# Designing a nanobody against a helical WXG100 surface

A methionine lies in a nonpolar stretch of helix on this target, a WXG100 family type VII secretion target from Bacillales, and the starting nanobody meets it with both CDR2 and framework residues. The effects below are computed, as are the structures: a prediction, rather than an experiment, settles each outcome.

Target sequence: MQHTQQTLRTVAHDNSSNAYILSAQMIQLEVVQGAVARLMDRIDEITHNGWDKNPGMACCAIDEIRDTVRLIDMALFPLYKEMSEEVKTLNIHAQNLYDTVIGESEAQSV

Starting nanobody: DVQLVESGGGLVQPGGSLRLSCAASESIFSISIMAWYRQGPGEQRELVAVILSTGASNYADSVKGRFTISRDNAKNMVYLLMSNLRPEDTAVYYCNRLSEKPWGQGTQVTVSS

Computed backbone of the complex, before any changes:
């Protein structure tokens, strides 16, 4: 089964583009993971210094944590959605590659 | 460290539009996750919108459909286009990046009924 508009060159470029985009999305996921790690370190610092037990400082500590958690939460949804769509595109391009290679092979058989 | 400067605020009538800008100093801005927050009179600071380095974005329910966050990585700029403004959008608006601590001075938006 051969797609008349597809060539190996086009298929290779499509797959290369997917890999590039997924790599950029993974960098964004690493940024989010780094933010979680820094948030955990900050929480440990707050509790180690006893700031959570000082009424004047506890408000600020909670506000800081809340702001960071909300940003992480709001960033994760579009990242998940964007990566999910890229996986769908990857499956399409991978299927096109399979059809091109297998379709070419079947057309050349006796 | 990145320094962020907000601008573009002002007085606007209900239903009006404003475009806020956030200028970043040179740094690793191109891979940063950026956000806009706002704080109304006597209120807690509220996350309004977030944008990934890829341009993908998300919004608080209160502004969804009216506000658009965008970025220009070549110019180290983040924007917030606010349309169909309401009196409850009156606030100081801040931009910030994920996990970074200093808040700028912000930019005042006043929607006068």
């Amino acid at each position: 089964m051969q797609h008349t508009q597809q060539t190996l060159r086009t298929v290779a470029h499509d797959n290369s583009s997917n890999a590039y985009i997924l790599s950029a999305q993974m960098i964004q996921l690493e940024v989010v993971q780094g933010a979680v790690a820094r948030l955990m370190d900050r929480i440990d610092e707050i509790t180690h210094n006893g700031w959570d037990k000082n009424p004047g400082m506890a408000c600020c500590a909670i506000d800081e944590i809340r702001d960071t958690v909300r940003l992480i939460d709001m960033a994760l949804f579009p990242l998940y959605k964007e990566m999910s769509e890229e996986v769908k595109t990857l499956n399409i391009h991978a299927q096109n590659l399979y059809d091109t290679v297998i379709g070419e092979s079947e057309a050349q058989s006796v | 460290d990145v320094q962020l400067v907000e601008s573009g605020g002002g007085l606007v009538q209900p239903g009006g539009s404003l475009r806020l800008s956030c200028a970043a100093s040179e740094s690793i801005f191109s891979i940063s996750i950026m956000a806009w927050y706002r704080q109304g009179p006597g209120e807690q600071r509220e996350l309004v919108a977030v944008i990934l380095s890829t341009g993908a974005s998300n919004y608080a329910d209160s502004v969804k459909g009216r506000f658009t966050i965008s970025r220009d990585n070549a110019k180290n700029m983040v924007y917030l286009l606010m349309s169909n403004l309401r009196p409850e959008d009156t606030a100081v608006y801040y931009c910030n990046r994920l996990s970074e601590k200093p808040w700028g001075q912000g930019t005042q938006v006043t929607v006068s009924s």

Numbering runs sequentially along each chain, with no antibody scheme. The methionine is target Met74, whose helical neighbors include Leu71, Ala75 and Leu79, with Asp67 and Glu82 at either end of the stretch. A second helical segment supplies Ile27, Gln28, Val31 and Val32. Each step makes its substitutions in the working design, the best nanobody so far, and is compared with it. Only improvements are carried forward.

## Around CDR1 and CDR3

The p.Ala35Asn + p.Ser99Thr variant is predicted to bind the target far worse. Beforehand, binder Ala35 only grazes target Leu71, and binder Ser99 lies lightly against target Ala35 and Arg38. Afterwards the model cannot place the nanobody reliably. Both side chains grow, so crowding is plausible, but neither substitution can be blamed individually. The starting nanobody remains the working design.

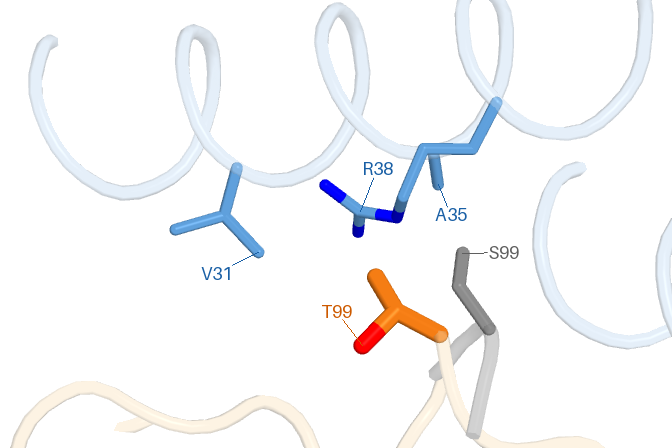
Close-up of p.Ser99Thr laid onto the earlier pose, with the old side chain in gray, the new one in orange, and target Val31, Ala35 and Arg38 in blue. In every panel, a dashed line is a polar contact in that particular model; some don't hold up in repeat predictions, and the text doesn't count them.

In the next step, p.Ile31Gln leaves predicted binding essentially unchanged. Like the isoleucine, the CDR1 glutamine rests against target Ile27 and makes a backbone hydrogen bond to Gln28, although binder Val50 loses contact with target Leu71 and binder Leu52 with target Ala75. The glutamine's methylene groups probably supply enough nonpolar surface. Ile31 stays.

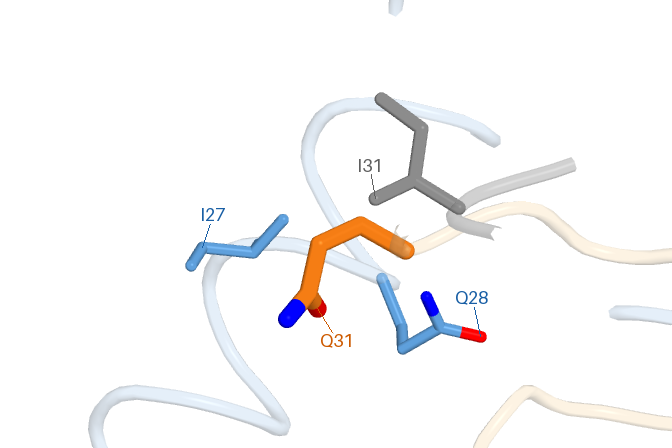
Position 31 with p.Ile31Gln, beside target Ile27 and Gln28.

## CDR2 and the adjoining CDR1 loop

The computed outcome of p.Leu52Gly is a large loss of binding. This CDR2 leucine lies against target Ala75 and Leu79, and with glycine no dependable complex emerges. Removing the side chain probably leaves that nonpolar patch uncovered and may loosen the loop as well.

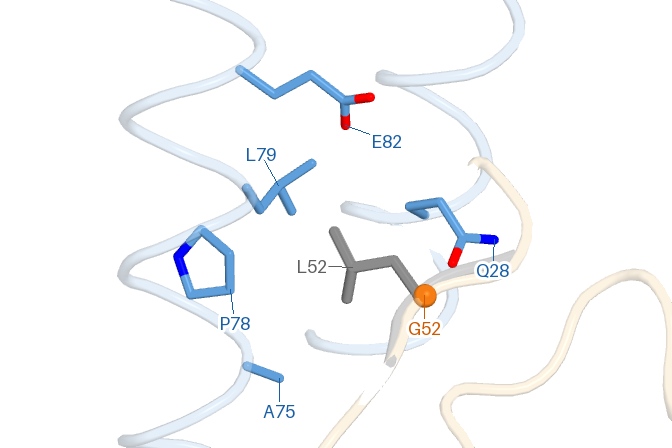
The p.Leu52Gly substitution overlaid on the earlier pose, near target Gln28, Ala75, Pro78, Leu79 and Glu82.

With p.Asn58Trp, the nanobody is expected to bind much more weakly than the working design. Binder Asn58 hydrogen-bonds to the backbone of target Met74 while fitting against Met74 and Pro78. The variant has no trustworthy binding geometry. A bulky indole probably cannot reproduce the bond made by a compact amide so close to the helix.

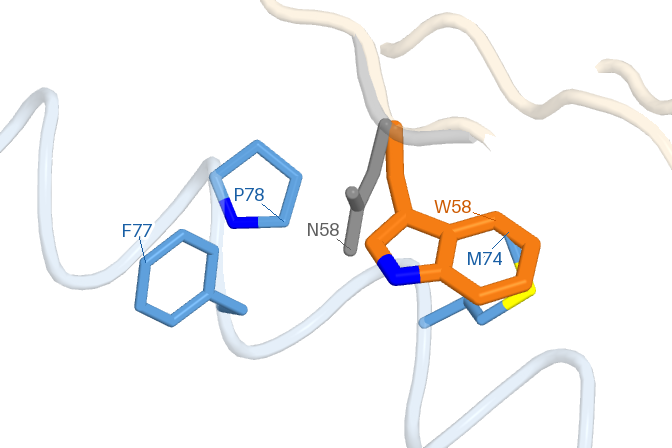
Target Met74, Phe77 and Pro78 with p.Asn58Trp superimposed on the earlier pose.

Swapping in p.Leu52Glu sharply destabilizes the modelled complex, whose arrangement becomes uncertain. Glutamate has roughly the reach of leucine, but it would bring a charge to target Ala75 and Leu79, near the acidic Glu82. Length alone does not seem to satisfy this patch.

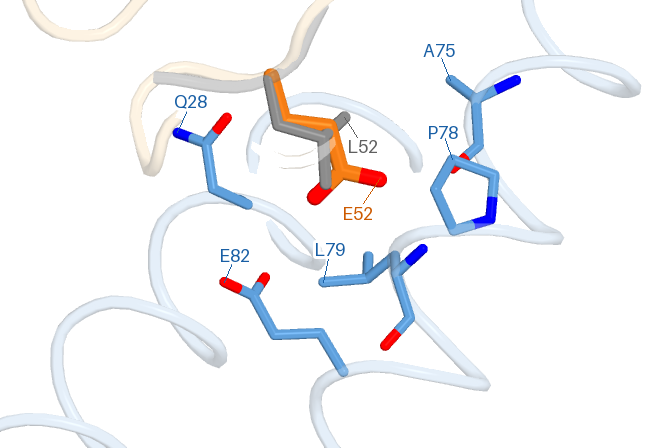
Binder p.Leu52Glu placed on the earlier pose among target Gln28, Ala75, Pro78, Leu79 and Glu82.

Once p.Ser32Gly is made, binding is expected to fall far below that of the working design. The CDR1 serine only brushes target Gln28, yet the variant cannot be docked with confidence. That faint contact does not explain the loss, though extra flexibility between binder Ile31 and Ile33 might. The starting sequence is still the working design.

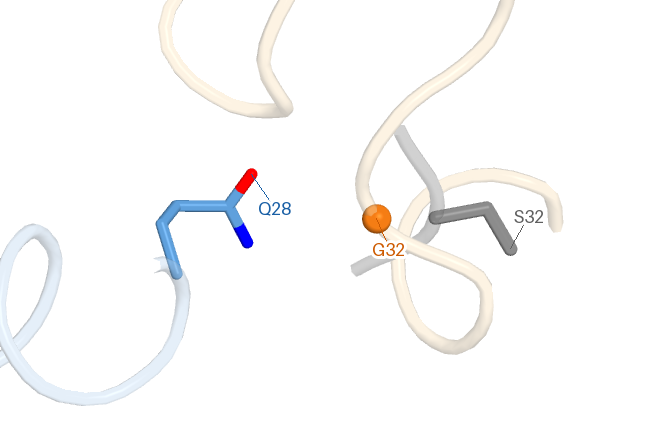
The p.Ser32Gly substitution on the earlier pose, next to target Gln28.

## Across the three loops

The p.Ser99Gly variant is predicted to bind better. The CDR3 serine's light contacts with target Ala35 and Arg38 shrink to a graze of Arg38 alone, while binder Tyr37, in the framework, gains packing against target Asp67. Since glycine adds no contact of its own, the benefit may come from extra room or backbone freedom that lets the nanobody settle. Gly99 enters the working design.

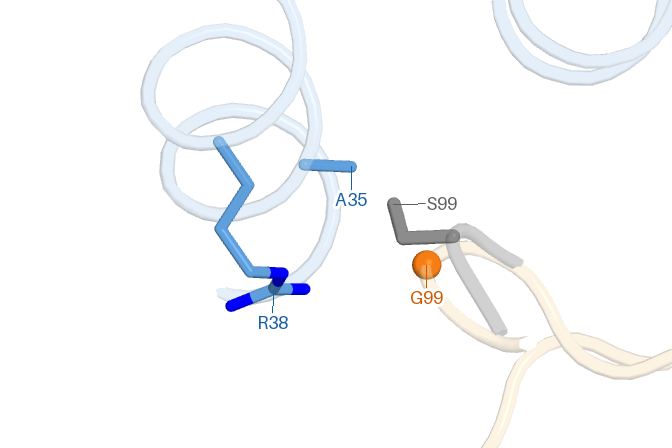
Position 99 with p.Ser99Gly, facing target Ala35 and Arg38.

Next, p.Phe29Ser makes no appreciable difference to computed binding. Neither side chain holds a consistent contact with the target, which may be why so drastic a change in CDR1 is tolerated. Binder Ile31 picks up a contact with target Val31, but there is no net gain, and Phe29 is kept.

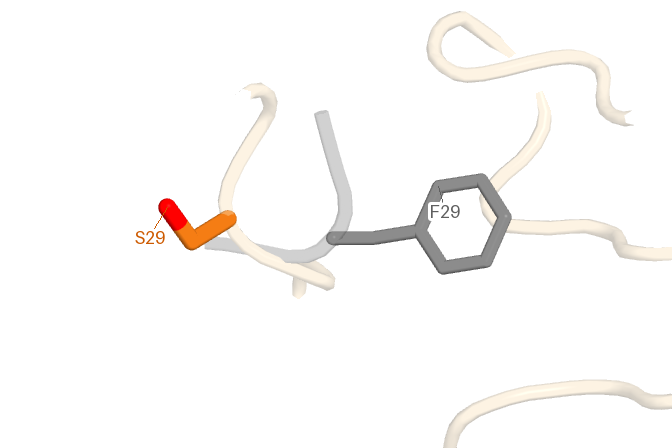
Close-up of p.Phe29Ser, with no target residue near enough to draw.

The predicted result of p.Leu52Ala is a severe loss of binding, with no reliable placement on the target. Alanine is nonpolar and less flexible than glycine, but its methyl group probably cannot span target Ala75 and Leu79. Taken with the glycine and glutamate results, this suggests that the position needs both reach and hydrophobicity.

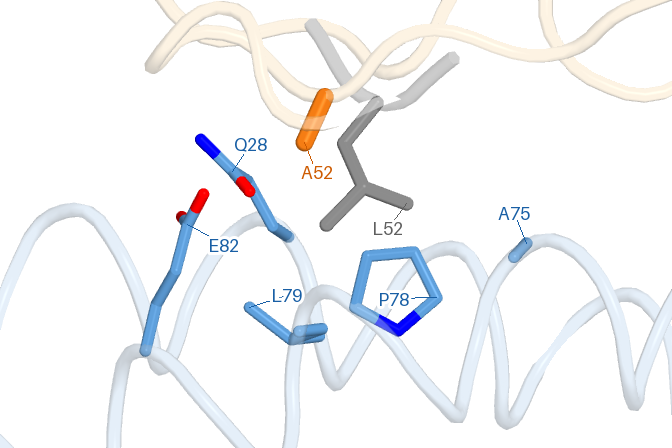
The p.Leu52Ala substitution with target Gln28, Ala75, Pro78, Leu79 and Glu82.

A nanobody carrying p.Ser57Phe + p.Lys101Arg is modelled as binding more strongly than the working design. In CDR2, Phe57 skims target Pro78 just as the serine does. In CDR3, Arg101 just reaches target Glu64, whereas the lysine has no lasting contact. Elsewhere, binder Leu52 gains packing against target Gln28, and binder Thr54 against target Ala24 and Gln25. Arginine suits an acidic neighbor and CDR2 may sit more snugly, but the credit cannot be divided. Both substitutions join Gly99 in the working design.

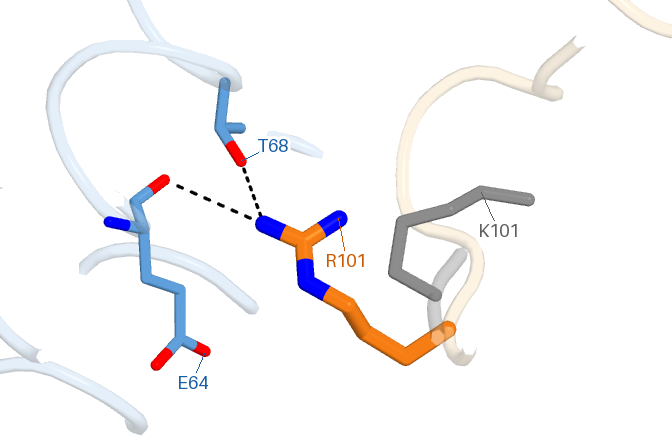
Position 101 with p.Lys101Arg, alongside target Glu64 and Thr68.

The pair p.Tyr59Trp + p.Arg101Lys destabilizes the predicted complex. Either aromatic residue at CDR2 position 59 merely grazes target Met74. The restored lysine gives up the light contact with target Glu64, and binder Thr54 loses target Gln25. This fits a useful role for Arg101, but the tryptophan could equally be responsible. Tyr59 and Arg101 stay.

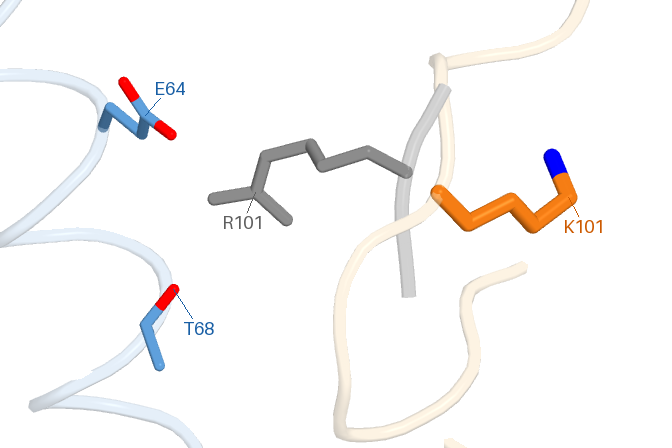
The p.Arg101Lys substitution near target Glu64 and Thr68.

## The CDR2 tip and the CDR3 base

With p.Thr54Gly in place, binding is expected to decrease. Binder Thr54 bridges the two helical segments, fitting against target Ala24, Gln25 and Glu82 and hydrogen-bonding to Glu82. Glycine keeps only a trace of the Glu82 contact. Binder Leu52 gains target Pro78 and Glu82, and binder Ile33 gains target Gln28, but binder Ile31 and Tyr37 lose hydrogen bonds and binder Ala35 comes off target Leu71. Threonine's hydroxyl and methyl groups appear well matched to this mixed surface, and it is retained.

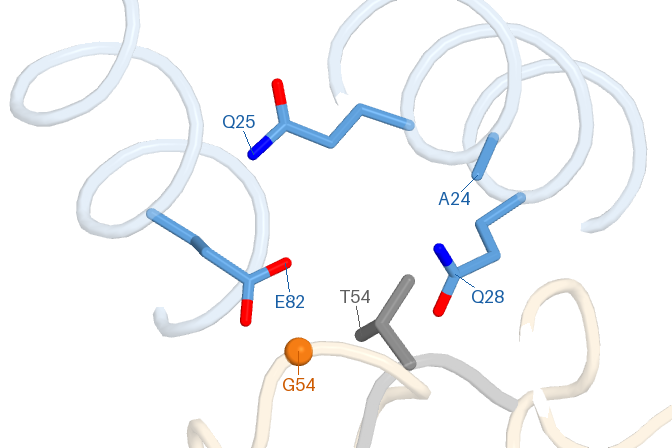
The p.Thr54Gly substitution amid target Ala24, Gln25, Gln28 and Glu82.

The p.Leu98Val variant binds worse in the prediction. The CDR3 leucine nestles among target Val32, Ala35, Leu71 and Ile72, whereas valine reaches only Leu71. Binder Ile33 gains target Ala75, but binder Ala35 loses target Leu71, and binder Tyr37 loses its packing and hydrogen bond with target Asp67. Valine is just as nonpolar in character but apparently too short to fill the groove, so Leu98 stays.

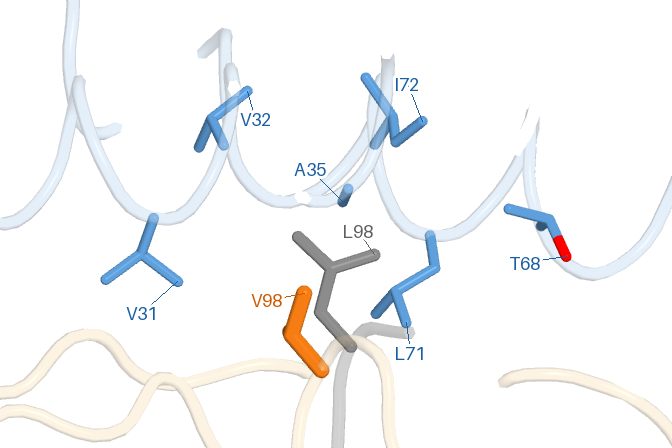
Position 98 with p.Leu98Val, surrounded by target Val31, Val32, Ala35, Thr68, Leu71 and Ile72.

## The loops around target Gln28

Together, p.Ile31Arg + p.Ser32Tyr greatly weaken predicted binding. Binder Arg31 keeps the backbone hydrogen bond to target Gln28 but loses the packing against Ile27, and binder Tyr32 touches Gln28 as faintly as the serine does. A new salt bridge between binder Glu100 and target Arg38 does not compensate, and binder Ala35 and Tyr37 lose their hold on target Leu71 and Asp67, respectively. The bulkier CDR1 may shift the whole nanobody, though either substitution could be the cause. Neither is kept.

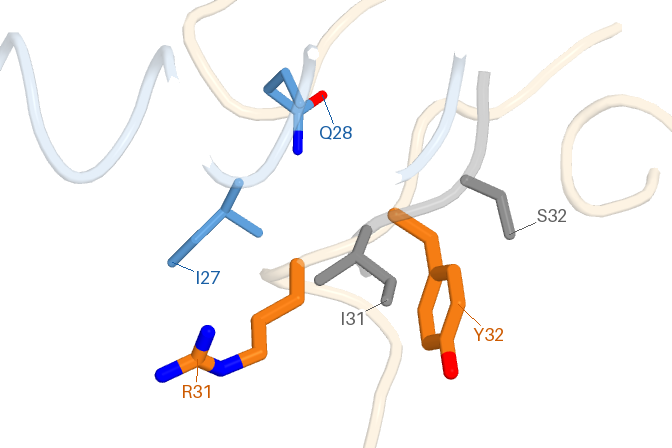
Binder p.Ile31Arg + p.Ser32Tyr beside target Ile27 and Gln28.

The modelled outcome of p.Ser53Leu + p.Thr54His is a large loss of binding. Binder Leu53 keeps the backbone hydrogen bond to target Gln28 but trades the serine's side-chain bond for packing. Binder His54 only brushes target Ala24, giving up Gln25 and Glu82. New contacts form at binder Phe29, Leu52 and Arg97, while binder Ile31 loses target Ile27 and Gln28, and binder Ala35 loses target Leu71. The enlarged CDR2 tip probably fits poorly, and the working design stands.

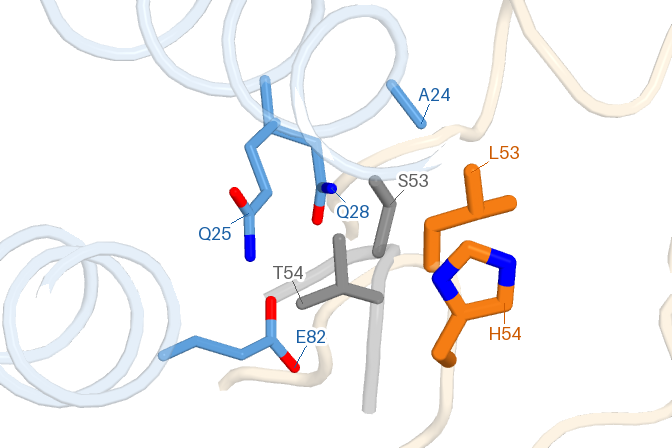
The p.Ser53Leu + p.Thr54His pair with target Ala24, Gln25, Gln28 and Glu82.

With p.Ser53Ala + p.Tyr59Lys, the nanobody is predicted to bind about as strongly as the working design. Binder Ala53 lacks the side-chain hydrogen bond to target Gln28 but preserves the backbone one. Binder Lys59 grazes target Met74 as the tyrosine does, and binder Thr54 loses target Gln25. Unless the two substitutions offset each other, both the serine hydroxyl and the tyrosine ring look dispensable. The pair is not adopted.

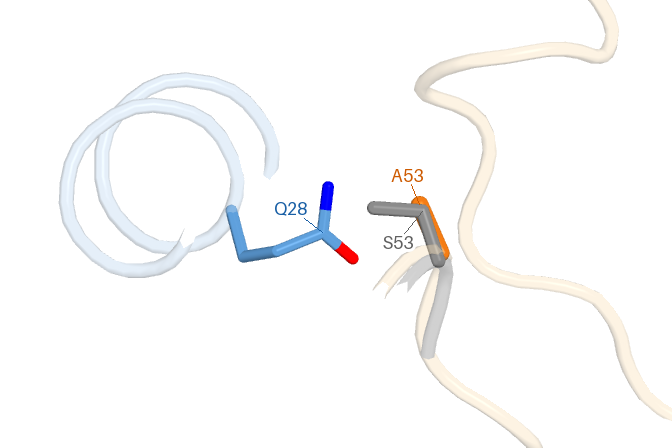
Position 53 with p.Ser53Ala, next to target Gln28.

The combination p.Leu52Val + p.Ser53Thr strongly destabilizes the computed complex. In the working design, binder Leu52 covers target Gln28, Ala75 and Leu79, and binder Ser53 hydrogen-bonds to Gln28. The variant yields no credible docking. A valine too short for the patch would agree with the other results at position 52, but the branched threonine may contribute too.

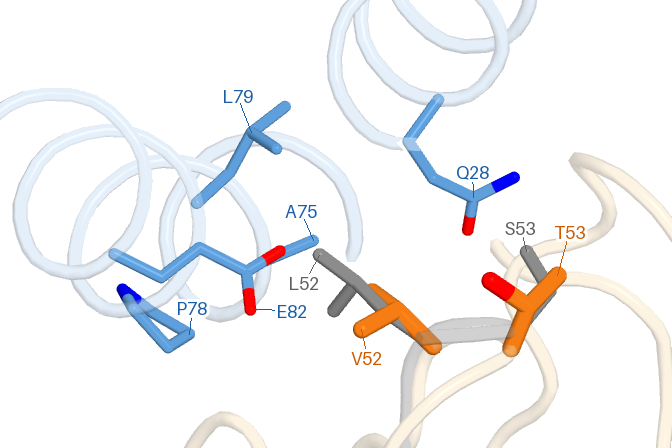
Binder p.Leu52Val + p.Ser53Thr overlaid on the earlier pose, near target Gln28, Ala75, Pro78, Leu79 and Glu82.

Once p.Ile33Asn is introduced, binding is expected to drop steeply. The CDR1 isoleucine rests on target Val31, and with asparagine the model settles on no clear complex. An amide of similar size probably pays to shed its water without finding a polar partner on the valine. Ile33 is retained.

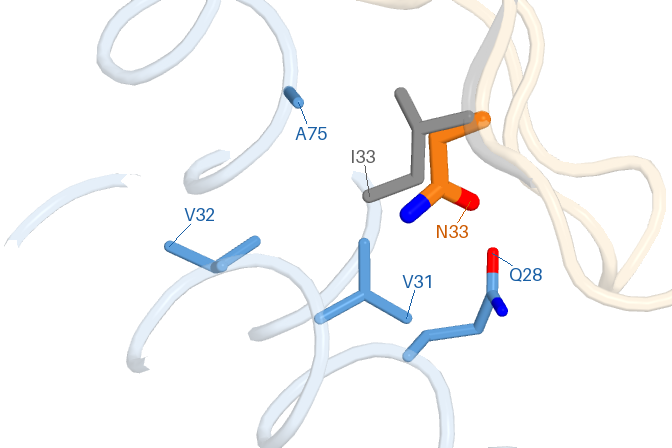
The p.Ile33Asn substitution on the earlier pose, with target Gln28, Val31, Val32 and Ala75.

## What the target wants from a binder

The best design overall carries p.Ser57Phe + p.Ser99Gly + p.Lys101Arg. It is predicted to bind far better than the starting nanobody, although its modelled interface is only moderately certain.

Final nanobody: DVQLVESGGGLVQPGGSLRLSCAASESIFSISIMAWYRQGPGEQRELVAVILSTGAFNYADSVKGRFTISRDNAKNMVYLLMSNLRPEDTAVYYCNRLGERPWGQGTQVTVSS

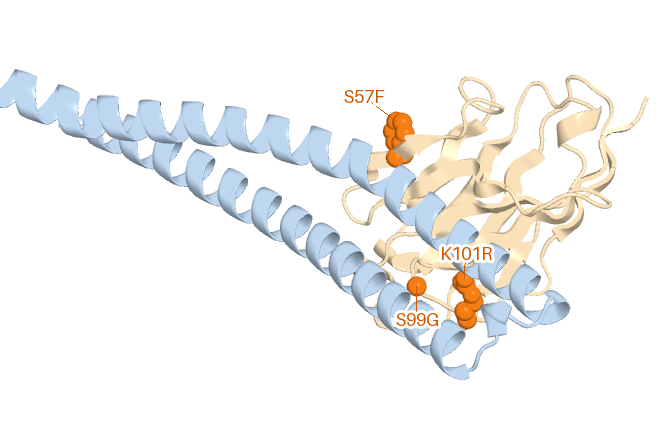
The whole final complex, with the target in pale blue, the binder in pale orange and the side chains that differ from the start as orange spheres.

The predictions favor aliphatic side chains with enough reach at the center: binder Leu52 over target Ala75 and Leu79, binder Leu98 among target Val32, Ala35, Leu71 and Ile72, and binder Ile33 on target Val31. Around them, they favor compact polar residues, with binder Asn58 bonding to the backbone of target Met74 and binder Thr54 to target Glu82. Binder Ser32 is also worth keeping, though its contacts do not show why.

Binder Leu47 and Val50 cover target Leu71 and Met74, while binder Tyr37, Arg45 and Trp103 meet target Asp67. These are all part of the modelled interface, but none is tested by substitution.

The predicted gains come from positions with little direct contact: glycine at binder position 99, and Phe57 with Arg101 as a pair. Position 29 tolerates serine, position 31 glutamine, and positions 53 and 59 alanine and lysine together. The predictions argue against shortening either central leucine, putting charge at 52 or an amide at 33, and placing glycine at 32 or 54. They also disfavor tryptophan at 58 and paired increases in bulk at 31 and 32, 53 and 54, or 35 and 99.